Side-chain recognition between a nanobody and a DUF4160 protein

The surface covered by the nanobody lay across strands and loops of its target, a DUF4160 domain-containing protein from Alphaproteobacteria. It combined a histidine- and proline-bearing loop, a small hydrophobic patch and several acidic side chains.

Target sequence: MPTIVKIGNIAIQIYADDHNPPHFHVVTPDHEAAVLLDSLELMVGSMDRKSLKAALEWARDNKEQLINEWNRLNP

Starting nanobody sequence: EVQLLESGGGEVQPGGSLRLSCAASGFTISTSIMSWYRQAPGKQREWVSTILESGSLVYAESVKGRFTISRDNAKNTLYLQMSSLRAEDTAVYYCATVPYEFRGGLIPGKTYYWGQGTLVTVKP

Structure prediction before any mutation:
């Protein structure tokens, strides 16, 4: 699974051949959530507030990178 | 067993409207991610719209402002209201869902369940 970045114990991942709408996964040892790429809205899953906040802050600042990776892996 | 049955397709003039329906059985749509896809002749299946469990609505850029996804949880039915139809909207329209898997929390799986499709033809 292609991890885009690790922030402590948080992995942000984009999977190849994944379903739409465009999204990324936020993964910790105990939880996983899918987050919409465009709106950064929680799509499904669960995540503690602190980890989600950190992931969303990184994603907001790196949104172009995430969009490019989604398009590369889900043409 | 999961089943999705689309209906409401037909022929329509440019600028016209159609409402597609997708009757779901074997699962509850209100606790699922539900999507519409379409496939034009000779093209790959293209994502159109998604309604999240929360009720949030997401649209492909090509249909924003013209299509509205909705659901009726009491009838376990997904809808797509299409308006301002154009020739490029001609396609077989499919509803779809992805069952959840458990992996430290519920996440969408990788396998779509599809309906049979309903044909929408926009004529000159």
């Amino acid at each position: 699974m292609p991890t885009i970045v690790k922030i402590g114990n948080i992995a942000i991942q984009i999977y190849a051949d994944d379903h739409n709408p465009p999204h990324f996964h936020v993964v910790t040892p105990d939880h996983e959530a899918a987050v919409l790429l465009d709106s950064l809205e929680l799509m499904v899953g669960s995540m503690d507030r602190k980890s989600l906040k950190a992931a969303l802050e990184w994603a907001r600042d790196n949104k172009e990178q995430l969009i490019n990776e989604w398009n590369r892996l889900n043409p | 067993e999961v089943q999705l049955l689309e209906s409401g397709g037909g022929e329509v003039q440019p600028g016209g409207s159609l409402r597609l329906s997708c009757a779901a059985s074997g699962f509850t749509i209100s606790t699922s991610i539900m999507s519409w896809y379409r496939q034009a002749p000779g093209k790959q299946r293209e994502w159109v719209s998604t309604i999240l469990e929360s009720g949030s609505l997401v649209y492909a850029e090509s249909v924003k402002g013209r299509f509205t996804i909705s659901r009726d949880n009491a009838k376990n039915t997904l809808y797509l209201q299409m308006s301002s139809l154009r020739a490029e909207d001609t396609a077989v329209y499919y509803c779809a869902t992805v069952p959840y898997e458990f992996r430290g929390g519920l996440i969408p799986g990788k396998t779509y369940y599809w309906g049979q499709g309903t044909l929408v033809t926009v004529k000159p």

Residues were numbered sequentially along each chain, not by an antibody scheme. All structures, and the effect of every sequence change, were inferred by computation rather than measured.

In the starting model, the binder's framework residues Y37 and W47 met target N20, while W47, T50 and V58 gathered around target P21. Binder I33 and L52 rested on target M43, and S56 hydrogen-bonded to target E41. CDR3 reached target H19, N20, E32 and V44. Each mutant was made from, and compared with, the best design so far, called the working design.

The predicted binding verdict on L52F+G109N was that it worsened greatly. In CDR2, L52 had fitted against target L36 and M43, whereas G109 in CDR3 had only grazed target H19. The mutant could not be placed reliably on the target. An aromatic ring may have been too bulky for the leucine's site, although this pair did not separate the two effects.

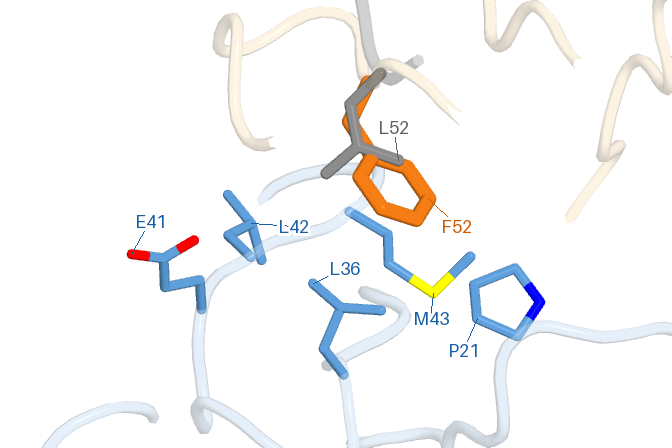
L52F is shown with target P21, L36, E41, L42 and M43, with the old side chain in gray, the new one in orange and target residues in blue. The close-ups each come from a single predicted structure, whose polar contacts are dashed; only those that persist from model to model count as bonds in the text.

For modelled binding, T50I+P108N was strongly detrimental. T50 in CDR2 had lain against target P21, and P108 in CDR3 against target H19 and V44. One replacement removed a hydroxyl and the other exchanged a rigid ring for a polar amide, but with no dependable complex to inspect, neither could be singled out.

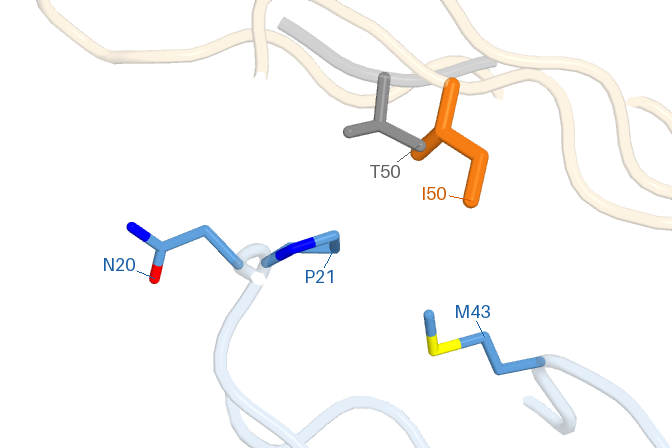
T50I is shown with target N20, P21 and M43.

The computed binding call for S54D was a large loss. S54 in CDR2 had made no consistent contact, and the mutant had no convincing placement. The position lay near target E41, so repulsion between two carboxylates was a plausible cause.

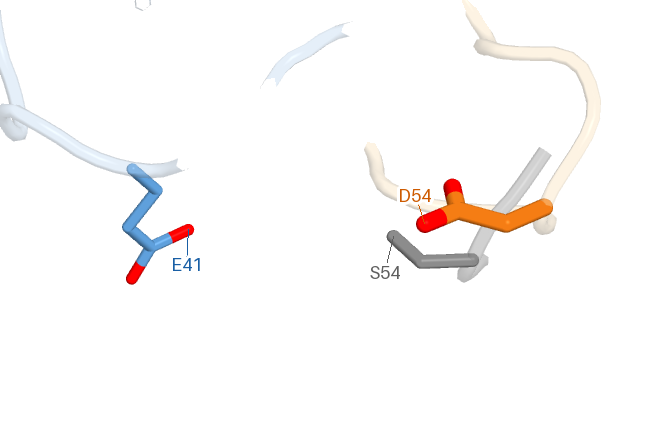
S54D is shown with target E41.

With L52Y+K110I, predicted binding worsened sharply. The leucine on target L36 and M43 became a larger, partly polar ring, and a CDR3 lysine that had skimmed target Y15 and A16 lost its charge. No trustworthy arrangement emerged, leaving crowding at binder position 52 as only one possibility.

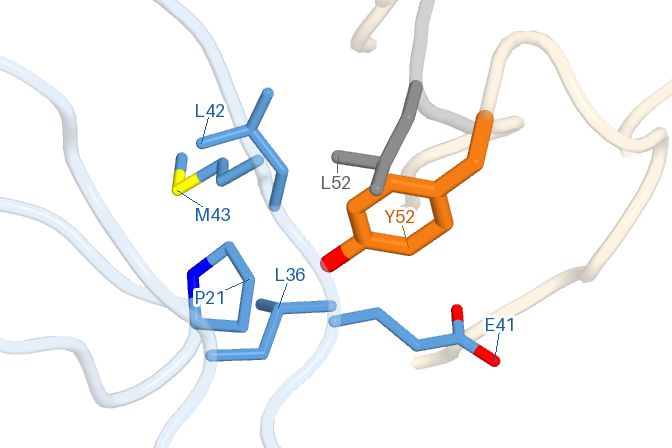
L52Y is shown with target P21, L36, E41, L42 and M43.

T50R+G104F was highly detrimental to expected binding. Both replacements put large side chains where small residues had been, T50 against target P21 and G104 of CDR3 at the edge of target D30, H31 and E32. Either might have obstructed the approach, but the mutant's position was too uncertain to tell.

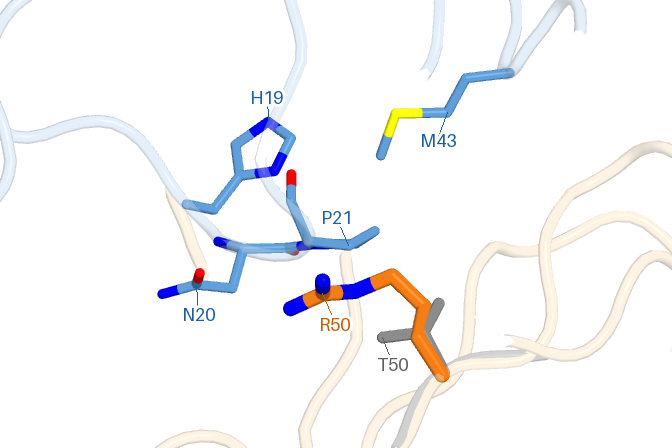
T50R, laid onto the earlier design's pose, is shown with target H19, N20, P21 and M43.

The call for L52Y+K110M was a large loss of predicted binding. Methionine kept more of the shape of the lysine near target Y15 and A16 than isoleucine had, yet the complex again could not be modelled with confidence. Both mutants shared a tyrosine in place of the leucine on target L36 and M43, and both lacked the lysine's charge, so either change could have mattered.

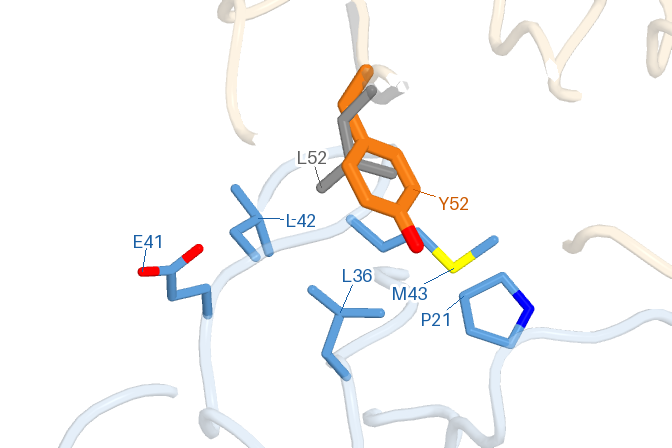
L52Y in this mutant is shown with target P21, L36, E41, L42 and M43.

The verdict on I29V+P99K was that modelled binding improved. Neither position 29 in CDR1 nor position 99 in CDR3 held a steady target contact before or after. Elsewhere, however, binder F102 gained packing against target E32, V44 and G45. Removing the proline may have let CDR3 settle differently, although the replacements were not tested apart. This mutant became the working design.

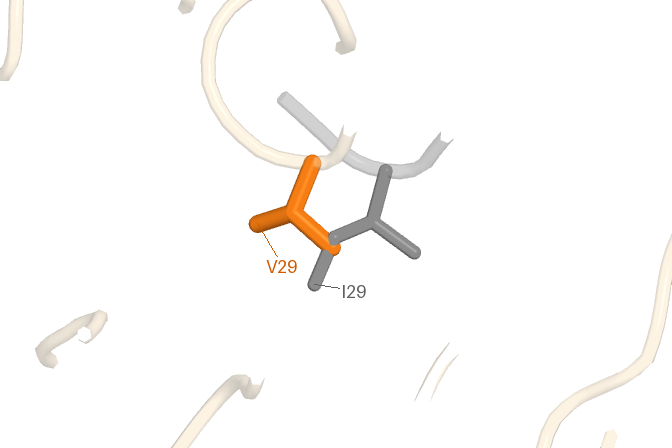
I29V is shown, with no target residue close enough to be drawn.

For predicted binding, T50L+L52P was roughly neutral. L50 still touched target P21, and P52 kept the packing on target L36 and M43, though not the leucine's contact with target E41. Binder E53 gained a backbone-to-backbone hydrogen bond with target M43 and packing on V44, and binder S54 bonded to the backbone of target L42. CDR2 evidently accepted these nonaromatic side chains, but the added contacts brought no net advantage, and the pair was not retained.

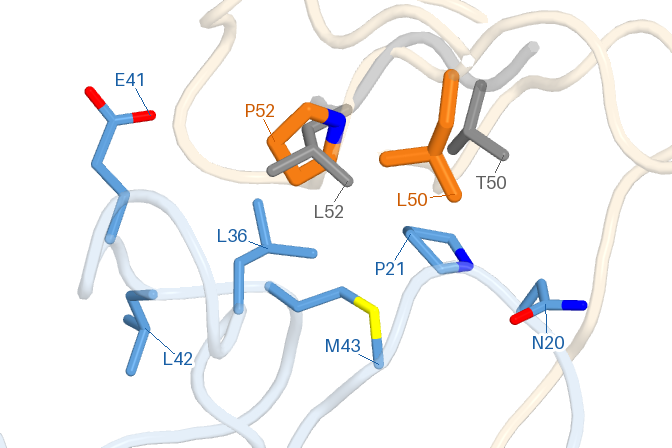
T50L+L52P is shown with target N20, P21, L36, E41, L42 and M43.

The computed binding call for E101N+G109R was a large gain. Neither CDR3 position engaged the target consistently in either form, so direct contacts did not explain it. Together the replacements removed a negative charge and added a positive one, which may have suited a target surface bearing D18, D30, E32 and E41. Both joined I29V+P99K in the working design.

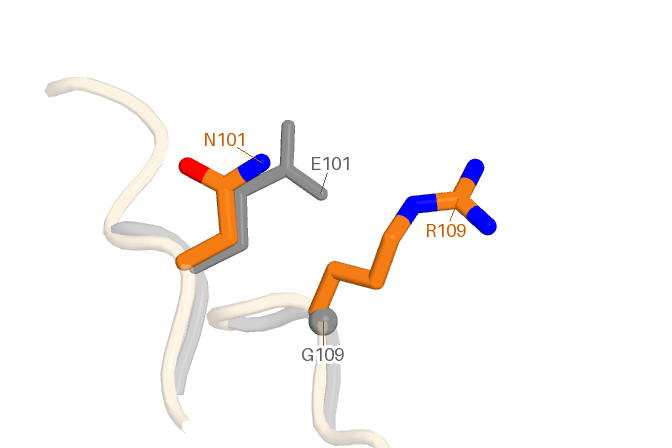
E101N+G109R is shown, with no target residue near enough to be drawn.

With I33R+R103T, expected binding worsened greatly. In the working design, I33 of CDR1 now lay on target V44, and R103 of CDR3 only brushed target E32. The mutant found no reliable placement. A charge introduced beside a hydrophobic patch could have been responsible, as could the removal of one near an acidic residue.

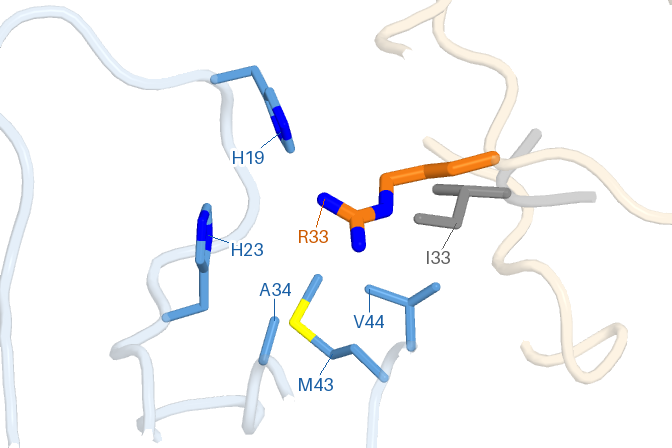
I33R is shown with target H19, H23, A34, M43 and V44.

P108A+K110H was about neutral for modelled binding. P108 had by then shifted onto target Y15 and H25, contacts that alanine did not keep. K110 had formed a salt bridge with target D18, whereas histidine leaned on target H19. That contact, with new packing of binder L106 on target E32, may have offset the losses. The working design was unchanged.

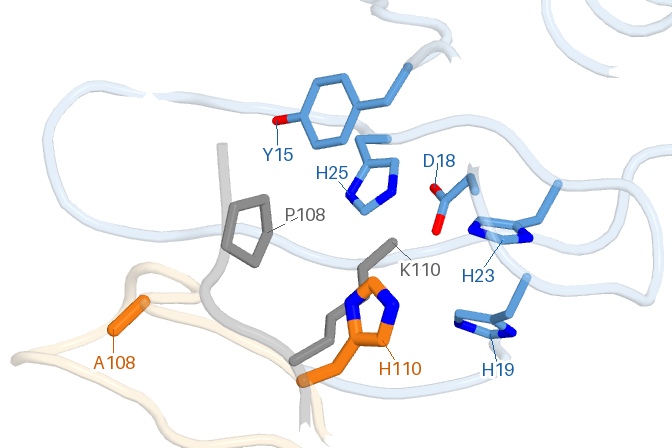
P108A+K110H is shown with target Y15, D18, H19, H23 and H25.

The call for V58S+K110Y was a large loss of predicted binding. In CDR2, serine still touched target P21, but offered the ring less nonpolar surface than valine had. Y110 gave up the salt bridge to target D18, instead packing on target D18 and H19 and hydrogen-bonding to the backbone of D17 and H19. Since the preceding mutant had lost the same bridge with little effect, the tyrosine's bulk or the poorer cover of P21 seemed a likelier cause.

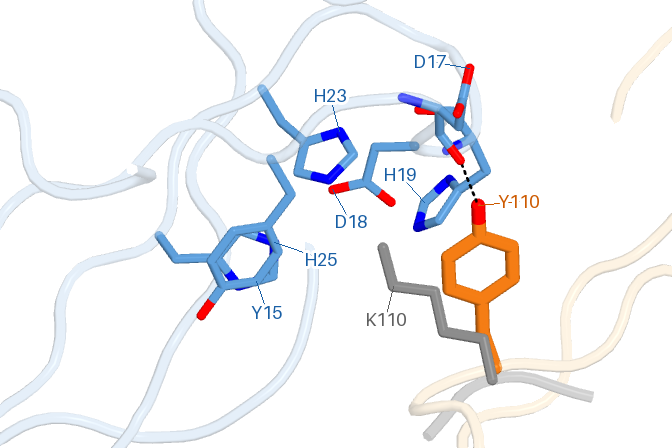
K110Y is shown with target Y15, D17, D18, H19, H23 and H25.

The verdict on P108L was that computed binding improved. The proline's packing on target Y15 and H25 disappeared, and leucine made no lasting contact of its own, so the contacts did not account for the gain. A change in the preferred shape of CDR3 was one possible explanation. P108L was carried into the working design.

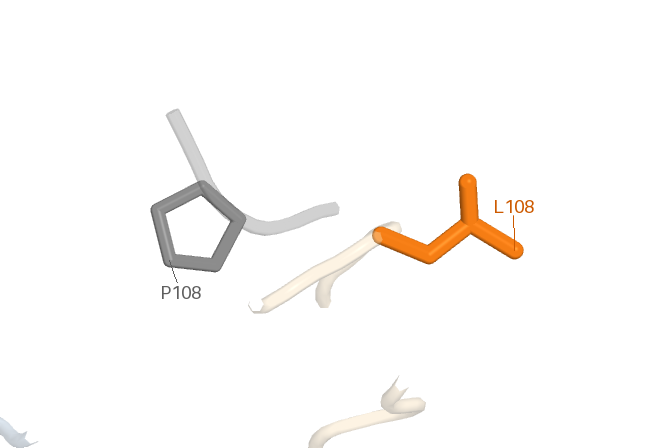
P108L is shown with the old binder laid onto the new pose and no target residue close enough to be drawn.

For predicted binding, V98D was detrimental. Valine, near the start of CDR3, had packed against target H19. Aspartate scarcely reached that ring, and binder Y100 lost its packing there as well. This single replacement suggested that the histidine was better served by a nonpolar neighbour than by a carboxylate.

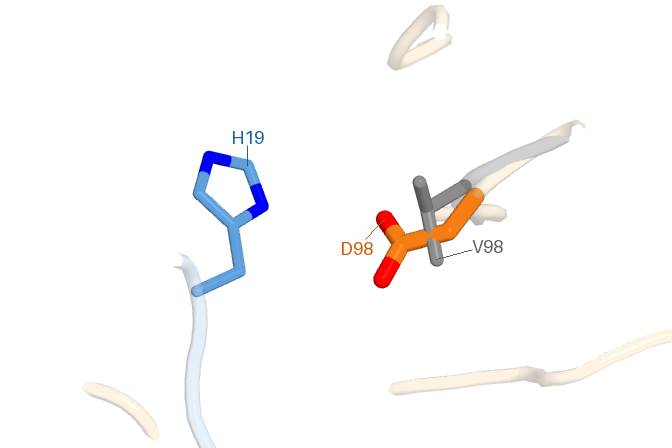
V98D is shown with target H19.

The modelled binding call for S54R+Y100P was a large loss. S54 had come to hydrogen-bond with target E41, and arginine, despite its complementary charge, made no steady contact. In CDR3, Y100 had both packed on and hydrogen-bonded to target H19, while also touching V44. Proline kept only the V44 contact. New contacts from binder K110 to target H19 and H23 apparently did not compensate.

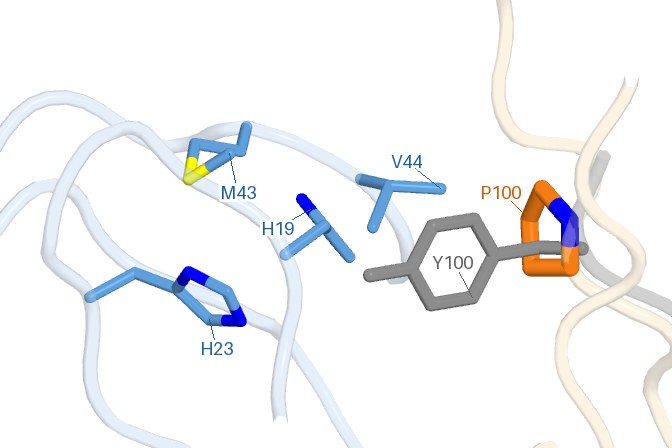
Y100P is shown with target H19, H23, M43 and V44.

With L52F alone, predicted binding worsened greatly. Phenylalanine retained the leucine's contacts with target L36 and M43 and added target P21, while binder Y112 gained a hydrogen bond to target D18. These contacts did not explain the decline. Taken with the earlier tyrosine and proline mutants, the result suggested a site that accommodated aliphatic shapes better than a broad, flat ring.

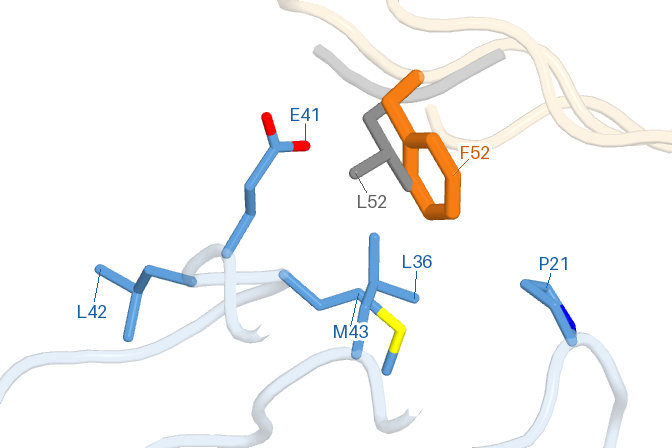
L52F alone is shown with target P21, L36, E41, L42 and M43.

I33R+Y100H was strongly detrimental to expected binding. I33 had by now only lightly touched target M43 and V44, whereas arginine packed on M43 and bonded to its backbone. H100 stayed on target V44 but lost the tyrosine's hold on H19. Binder L52 also left target M43, and V98 left target H19. New contacts from binder W47 to target P22 and from G105 to target D30 seemed a poor exchange for this central packing.

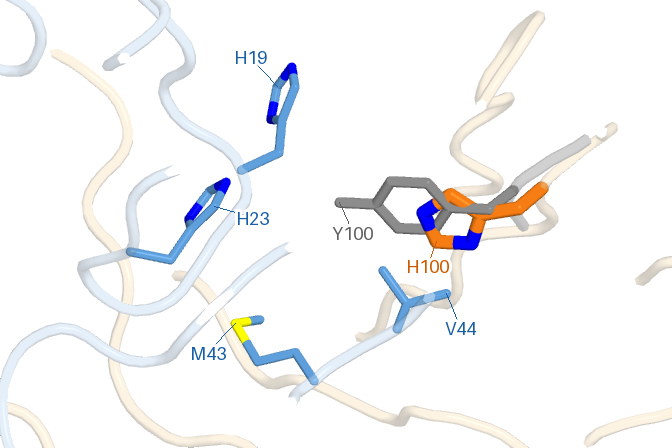
Y100H is shown with target H19, H23, M43 and V44.

The computed call for I33W+S56K was a large loss of binding. Tryptophan spread across target H19, P21 and M43, and lysine in CDR2 turned the serine's hydrogen bond with target E41 into a salt bridge. Binder Y100, however, no longer packed on target H19. The large indole may have displaced it, although a cost from the lysine could not be excluded.

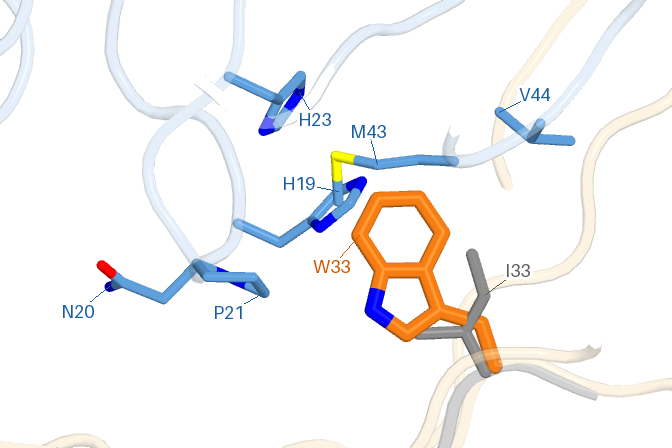
I33W is shown with target H19, N20, P21, H23, M43 and V44.

The verdict on S54R+F102L was that predicted binding worsened. R54 bonded to the backbone of target L42 in place of the serine's bond to E41. In CDR3, F102 had covered target V44 and G45, but leucine barely reached G45, and binder L106 moved from target D30 to E32. A flat ring may have suited the backbone exposed at the glycine better, though the two effects were not separated.

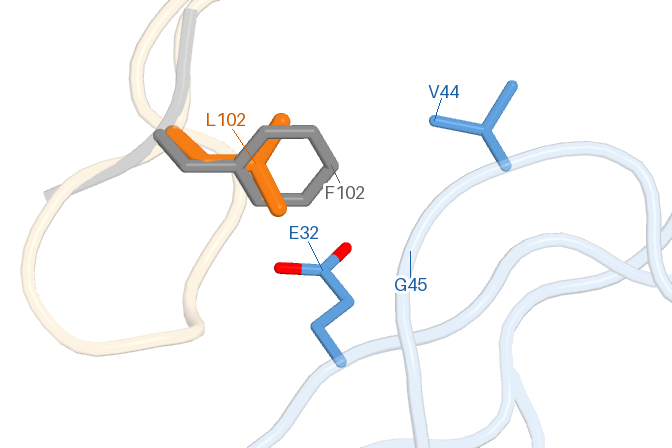
F102L is shown with target E32, V44 and G45.

The best design overall carried I29V+P99K+E101N+P108L+G109R. Its predicted binding was far better than that of the starting nanobody, and its interface was modelled with confidence.

Final nanobody sequence: EVQLLESGGGEVQPGGSLRLSCAASGFTVSTSIMSWYRQAPGKQREWVSTILESGSLVYAESVKGRFTISRDNAKNTLYLQMSSLRAEDTAVYYCATVKYNFRGGLILRKTYYWGQGTLVTVKP

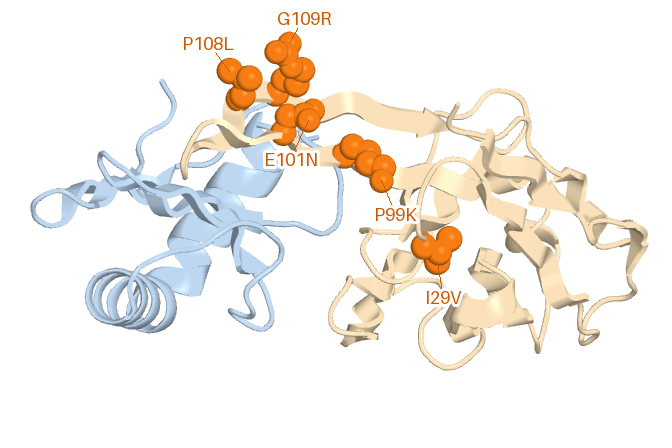
The whole final complex is shown with the target in pale blue, the binder in pale orange and the side chains that differ from the start as orange spheres.

The predictions favored a binder that enclosed the target's H19–P21 loop in mostly nonpolar and aromatic side chains, with V98, Y100 and Y112 on H19, Y37 and W47 at N20, and W47, T50 and V58 around P21. They favored an aliphatic residue at binder position 52 against target L36 and M43 and, on evidence mostly from paired replacements, an aromatic F102 over target V44 and G45 and small hydroxyl side chains at 54 and 56 beside target E41. Binder G105, L106 and I107 lined target D30–E32, while K110 paired with target D18, a bridge that one mutant lost without clear cost.

The gains came from positions with no steady target contact in the final model, through replacements that together removed two CDR3 prolines and made that loop more positive. The predictions disfavored aromatic rings at binder position 52 and carboxylates at 54 or 98. Less certainly, they disfavored arginine or tryptophan at 33, arginine at 50 or 54, and changes that drew Y100 away from target H19, even when new contacts formed elsewhere.